The surface that this nanobody covered on RelE, an addiction module toxin from Phyllobacterium zundukense, took in a helix with exposed aromatic side chains, neighboring strands bearing a tryptophan and several basic residues, and some polar loops. Nothing was measured in a lab: both the structures and the outcomes were computer predictions.

Target sequence: MKQLKFLGDSIKRLRDFPAFARQDAGYQLDKVQRGEEPDDYKPMPSISRGVAEIRIWDDSGTYRLIYTAKMPDAVCVLSVFQKKTQTTRAQEIRLA

Starting nanobody: QVQLVESGGGLVQAGGSLRLSCAASGFTFSSYAMRWYRQAPGKEREWVAAIRKSGSNTYYADSVKGRFTISRDNAKNTVYLQMNSLKPEDTAVYYCNVVIPVDEDTADNYWGQGTQVTVSA

Numbering runs sequentially along each chain, with no antibody scheme. Each round mutated the binder and compared the result with the incumbent, the best design up to that point.

Round 1 introduced p.Val99Ile + p.Glu104Asp in CDR3. The starting design could not be placed reliably on RelE, so neither old residue had assignable contacts. The prediction was favorable, and the pair was carried forward. Ile99 lay against the target's Trp57 and Asp58, while Asp104 formed salt bridges with its Lys42 and Arg55 and a backbone hydrogen bond to its Arg64. A larger hydrophobe and a shorter acid may both have helped seat the loop, but their effects could not be separated.

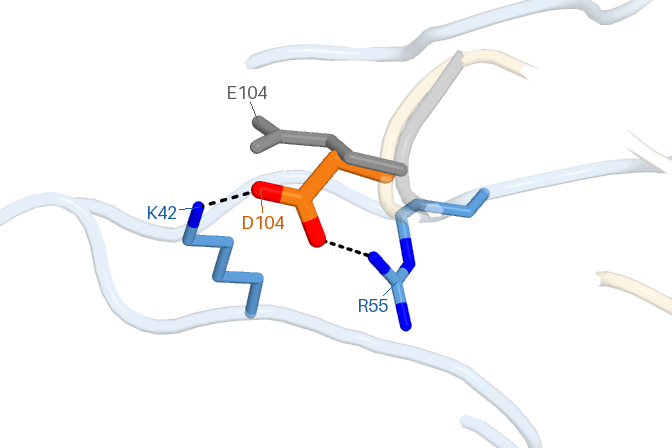
The p.Glu104Asp site with target Lys42 and Arg55, with the old side chain in gray, the new one in orange and target residues in blue. In every panel, a dashed line is a polar contact in that particular model; some don't hold up in repeat predictions, and the text doesn't count them.

Round 2 made p.Pro101Glu, replacing a CDR3 proline that rested on the target's Trp57. The variant was predicted to bind far more loosely than the incumbent and was dropped. It had no dependable pose. Proline restrains the backbone and offers a nonpolar ring to the indole, and a flexible, charged glutamate probably served neither purpose.

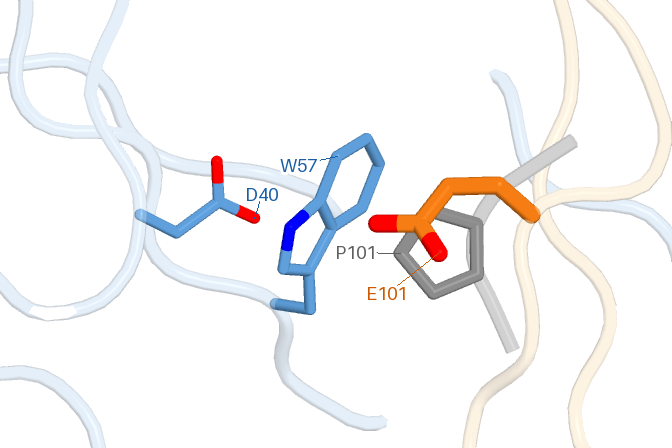
The p.Pro101Glu variant laid onto the earlier design's pose, with target Asp40 and Trp57.

Round 3 tried p.Asp108Tyr, at a CDR3 aspartate that was salt-bridged to the target's Arg89. Carrying it, the binder was expected to attach about as firmly as before, so the incumbent stayed. Tyr108 found no lasting partner, while the binder's Trp111 gained a backbone hydrogen bond to target Gln91. Either the salt bridge was worth little or the new bond made up for it.

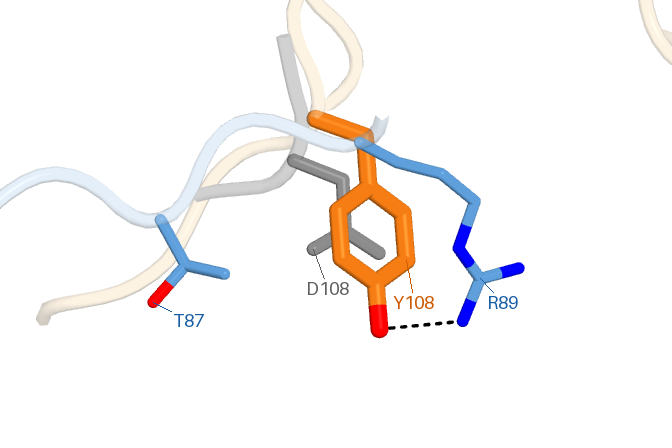
The p.Asp108Tyr site with target Thr87 and Arg89.

Round 4 combined p.Arg52Leu + p.Thr106Val. Arg52 in CDR2 had salt bridges to the target's Asp24 and Asp39, and Thr106 in CDR3 grazed its Trp57 and Thr85. The pair had no appreciable predicted effect and was not kept. Leu52 settled against target Tyr27, and Val106 only brushed Trp57. The mutations could each have been neutral, or they could have cancelled out.

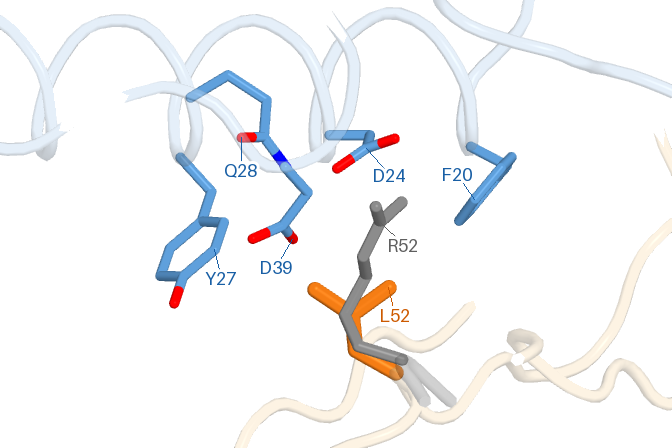
The p.Arg52Leu site in the double mutant, with target Phe20, Asp24, Tyr27, Gln28 and Asp39.

Round 5 took p.Arg52Leu alone, again replacing the arginine that bridged target Asp24 and Asp39. This variant was predicted to be tighter than the incumbent and replaced it. Leu52 leaned on the target's Tyr27, and the binder's Asn57 lost its hydrogen bond to that tyrosine. Nonpolar contact with the ring was apparently worth more than the salt bridges, which must compete with water. The result also suggested that p.Thr106Val had offset the gain in round 4.

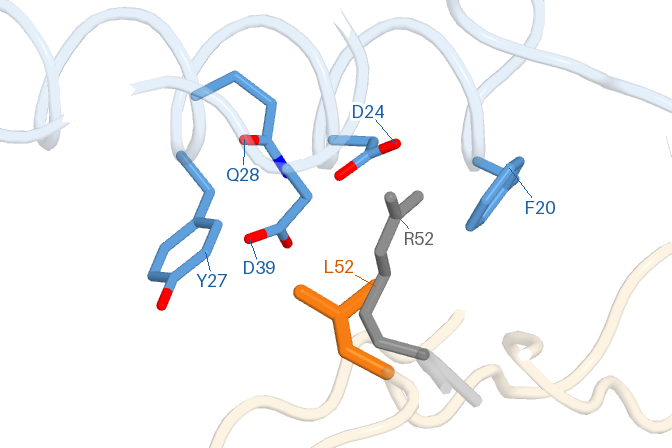
The p.Arg52Leu site in the single mutant, with target Phe20, Asp24, Tyr27, Gln28 and Asp39.

Round 6 made p.Tyr59Lys + p.Asp105Leu. Tyr59 in CDR2 lay across the target's Phe20, Gln23, Asp24 and Tyr27, hydrogen bonding to Asp24, while Asp105 in CDR3 formed salt bridges with its Arg64 and Lys83. With both mutations, the binder was expected to hold on far less firmly, and they were discarded. No reliable pose emerged. Losing the ring over the helix or the acid beside the basic residues could each have been responsible.

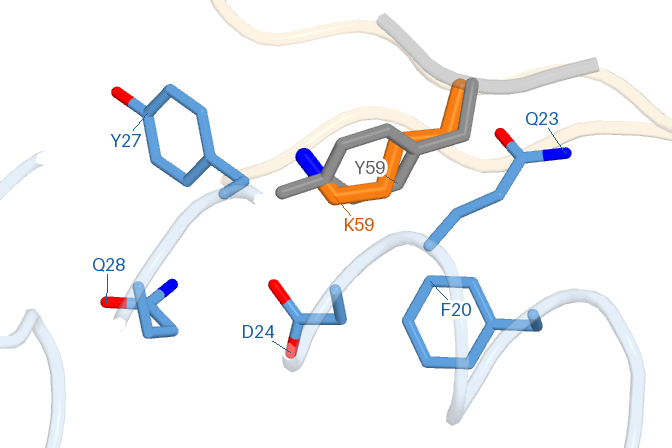
The p.Tyr59Lys site with target Phe20, Gln23, Asp24, Tyr27 and Gln28.

Round 7 tested p.Arg35His in CDR1, where the arginine touched the target's Phe20 and hydrogen bonded to the backbone of its Trp57. The prediction was strongly favorable, and this became the incumbent. His35 kept the Phe20 contact and gave up the hydrogen bond, so the contacts alone did not explain the gain. Possibly a compact, mostly neutral ring fitted beside the phenylalanine more easily than a long, charged side chain.

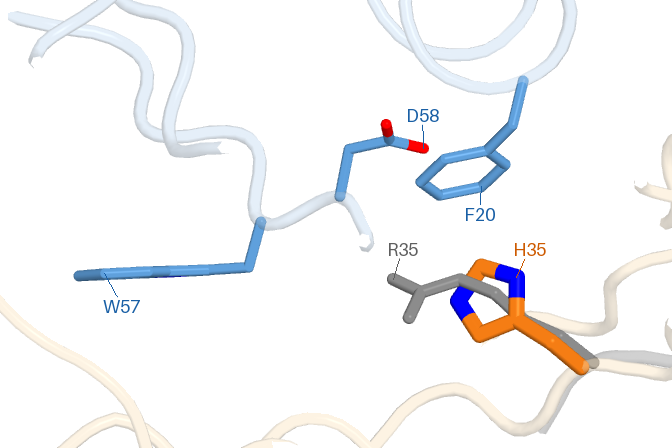
The p.Arg35His site with target Phe20, Trp57 and Asp58.

Round 8 paired p.His35Leu + p.Tyr59Ile, altering the histidine on target Phe20 and the tyrosine that spanned the target helix. The variant came out likely looser than the incumbent in the prediction and was set aside. Leu35 still met Phe20, but Ile59 lost the contact with target Tyr27 and the hydrogen bond to Asp24. Elsewhere, binder Trp47 reached target Gln23, binder Lys53 met target Asp39, and binder Asn57 regained its bond to Tyr27, while binder Tyr37 left target Asp59. Poorer coverage of the helix was a plausible cause, though neither mutation was isolated.

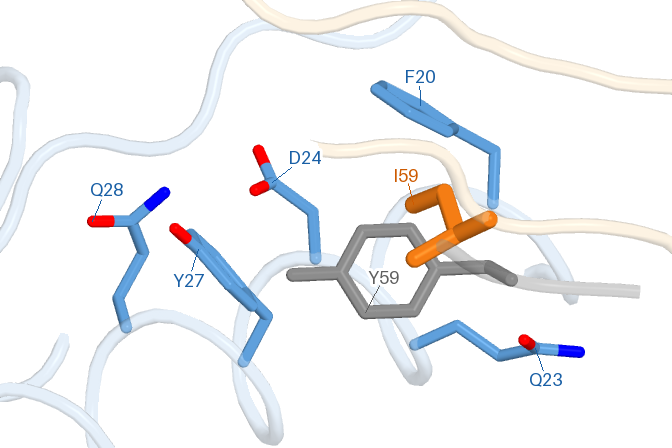
The p.Tyr59Ile site with target Phe20, Gln23, Asp24, Tyr27 and Gln28.

Round 9 was the reversion p.Leu52Arg, at the leucine resting on target Tyr27. Carrying arginine, the binder was predicted to attach much less firmly, so leucine stayed. Arg52 restored the salt bridges to target Asp24 and Asp39 and also touched Tyr27. More contacts did not make a better design, perhaps because stripping water from these charged groups cost more than pairing them returned.

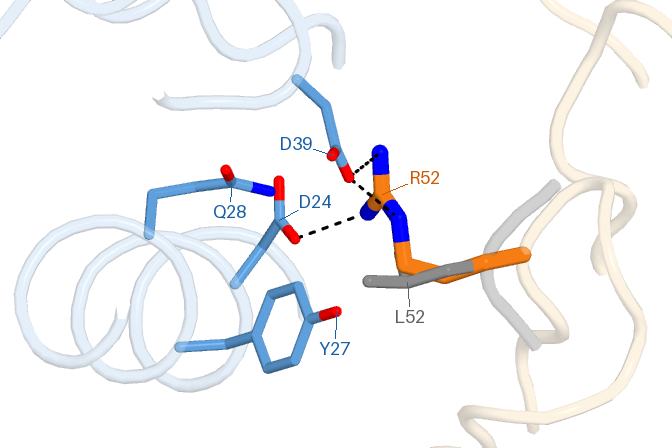
The p.Leu52Arg site with target Asp24, Tyr27, Gln28 and Asp39.

Round 10 introduced p.Gly55Asp at a CDR2 glycine with no persistent target contact. The computed effect was unfavorable, and glycine was retained. Asp55 only skimmed the target's Tyr27, which explained little. The turn may have needed glycine's backbone freedom, or an extra acid may have been unwelcome near the target's own acidic residues.

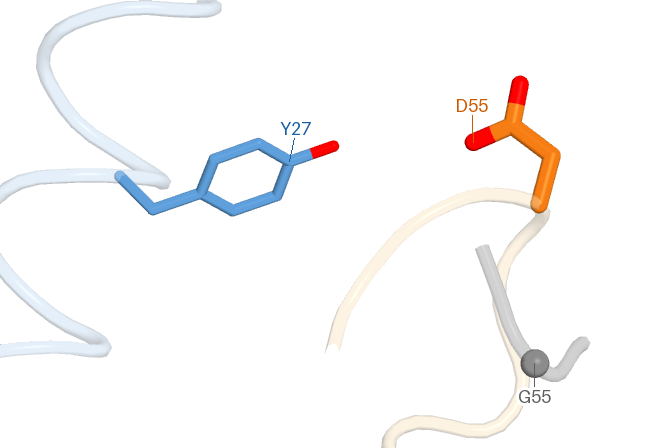
The p.Gly55Asp site with target Tyr27, with the old binder laid onto the new pose.

Round 11 made p.Ala33Asn + p.Asn57Gln. Ala33 in CDR1 had no regular partner, and Asn57 in CDR2 sat against the target's Tyr27. The variant was modelled as tighter than the incumbent, and both mutations were carried forward. Asn33 lightly touched target Phe20, and Gln57 stayed on Tyr27. Slightly longer side chains may have filled space around these rings, but the contacts changed little and neither mutation could be credited alone.

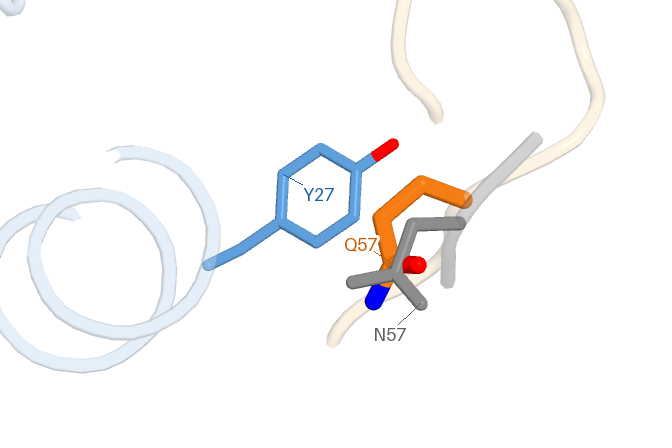
The p.Asn57Gln site with target Tyr27.

Round 12 tried p.Lys53Arg + p.Asn109Asp. Lys53 in CDR2 made glancing contact with the target's Asp39, and Asn109 in CDR3 hydrogen bonded to its Asp59. With this pair, the binder was expected to attach far less firmly, and the incumbent stood. The variant could not be positioned with confidence. Placing an acid beside target Asp59 was the likelier problem, since like charges repel, although the arginine could not be cleared.

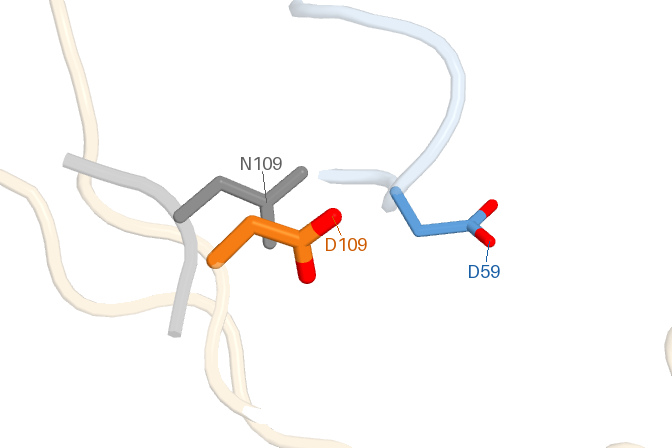
The p.Asn109Asp site with target Asp59.

Round 13 tested p.Tyr110Met, at a CDR3 tyrosine that just brushed the target's Arg89. There was essentially no predicted effect, and tyrosine stayed. Met110 made no sustained contact, consistent with a peripheral position that contributed little.

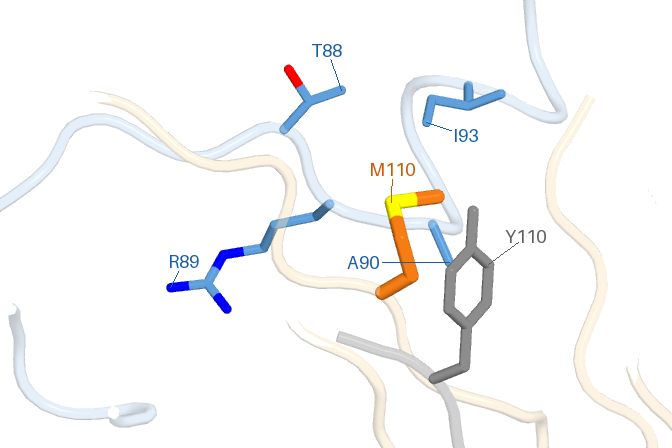
The p.Tyr110Met site with target Thr88, Arg89, Ala90 and Ile93.

Round 14 combined p.Asp104Ser + p.Tyr110Phe. Asp104 held the salt bridges to target Lys42 and Arg55 and the backbone bond to Arg64, and Tyr110 grazed target Arg89. Predicted binding was on par with the incumbent, which remained in place. Ser104 kept only the backbone bond, and Phe110 had no stable partner. Unless the phenylalanine compensated in some unseen way, those salt bridges were dispensable, a reason not to credit them with the gain in round 1.

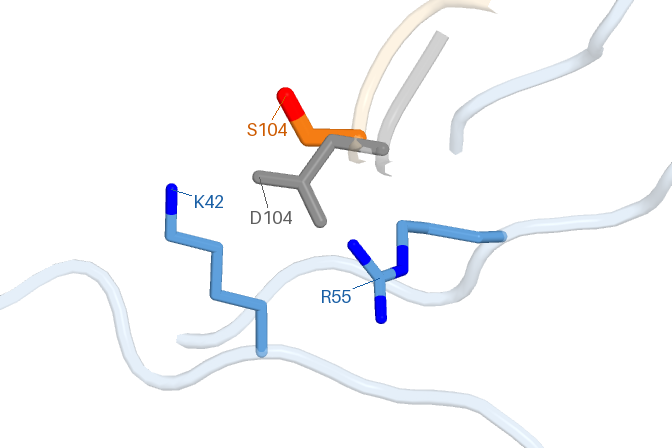
The p.Asp104Ser site with target Lys42 and Arg55.

Round 15 was the reversion p.His35Arg, at the histidine against target Phe20. Carrying it, the binder was expected to grip less firmly, so histidine was kept. Arg35 touched Phe20 and recovered the hydrogen bond to the backbone of target Trp57. As round 7 had suggested, that bond did not seem to repay the cost of accommodating arginine's bulk and charge.

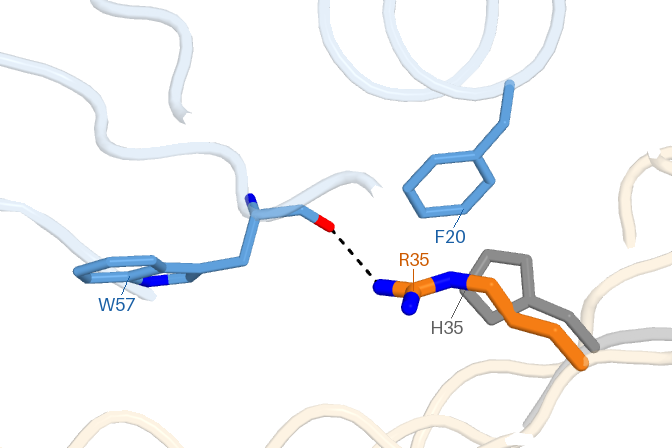
The p.His35Arg site with target Phe20 and Trp57.

Round 16 made p.Asp108Asn, at a CDR3 aspartate that by then had no consistent target contact. The prediction was neutral, and the mutation was not adopted. Asn108 had no steady partner either. Together with the earlier tyrosine, this suggested that neither charge nor size mattered much here.

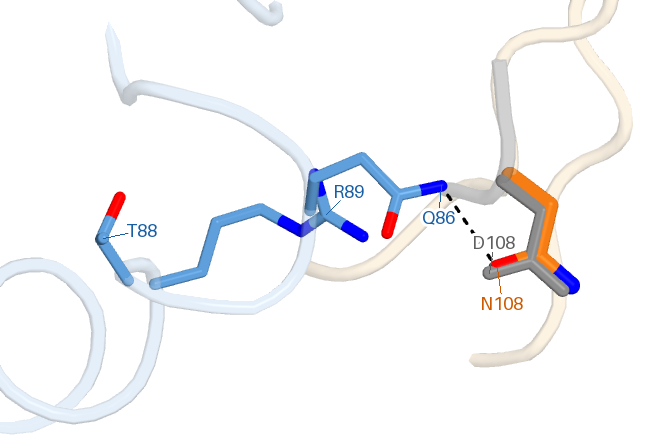
The p.Asp108Asn site with target Gln86, Thr88 and Arg89.

Round 17 tested p.Tyr59Arg, replacing the tyrosine that covered target Phe20, Gln23, Asp24 and Tyr27 and hydrogen bonded to Asp24. The variant was predicted to be far looser than the incumbent and was dropped. Arg59 still reached Phe20, Gln23 and Tyr27 and formed a salt bridge with Asp24. A flexible cation was presumably a poor substitute for a rigid ring with a hydroxyl, which also fitted the losses in the lysine and isoleucine variants.

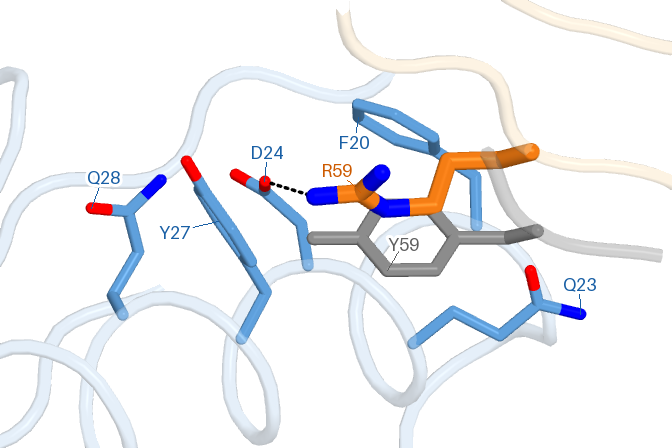
The p.Tyr59Arg site with target Phe20, Gln23, Asp24, Tyr27 and Gln28.

The best design overall was the one from round 11, carrying p.Ala33Asn + p.Arg35His + p.Arg52Leu + p.Asn57Gln + p.Val99Ile + p.Glu104Asp. It had a confidently modelled interface and was predicted to bind far better than the starting nanobody.

Final nanobody: QVQLVESGGGLVQAGGSLRLSCAASGFTFSSYNMHWYRQAPGKEREWVAAILKSGSQTYYADSVKGRFTISRDNAKNTVYLQMNSLKPEDTAVYYCNVIIPVDDDTADNYWGQGTQVTVSA

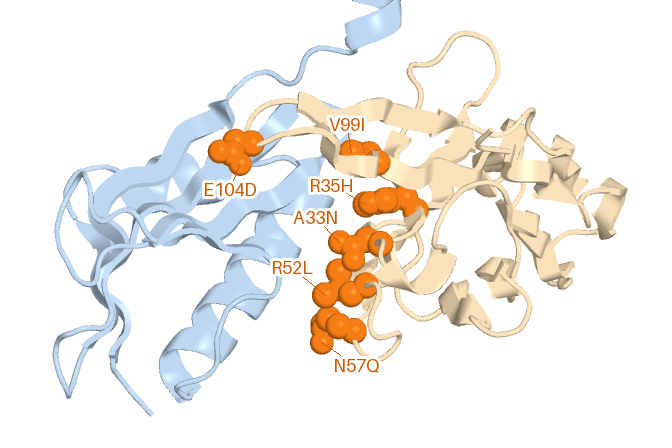
The final complex, with the target in pale blue, the binder in pale orange and the side chains that differ from the start as orange spheres.

On the target's helix, the predictions favored uncharged side chains around Phe20 and Tyr27. The best-supported binder choices were a compact histidine at 35, a nonpolar leucine at 52 and an aromatic, hydrogen-bonding tyrosine at 59, with Trp47, Ala50 and Gln57 completing the patch. Arginine fared worse at 35, 52 and 59, even though it made hydrogen bonds or salt bridges.

Over the target's Trp57, the favored design placed the binder's nonpolar Ile99, Pro101 and Ala107, with direct evidence for keeping the proline. Target Asp59 was met by the neutral binder residues Tyr37, Asn109 and Trp111, and binder Asp105 paired with target Arg64 and Lys83. Asn109 and Asp105 looked worth preserving, though each was changed only alongside another mutation. Binder positions 104, 108 and 110 appeared tolerant. What the predictions advised against was arginine along the helix, acids at binder positions 55, 101 and probably 109, and trading a close fit on the target's aromatic rings for a salt bridge.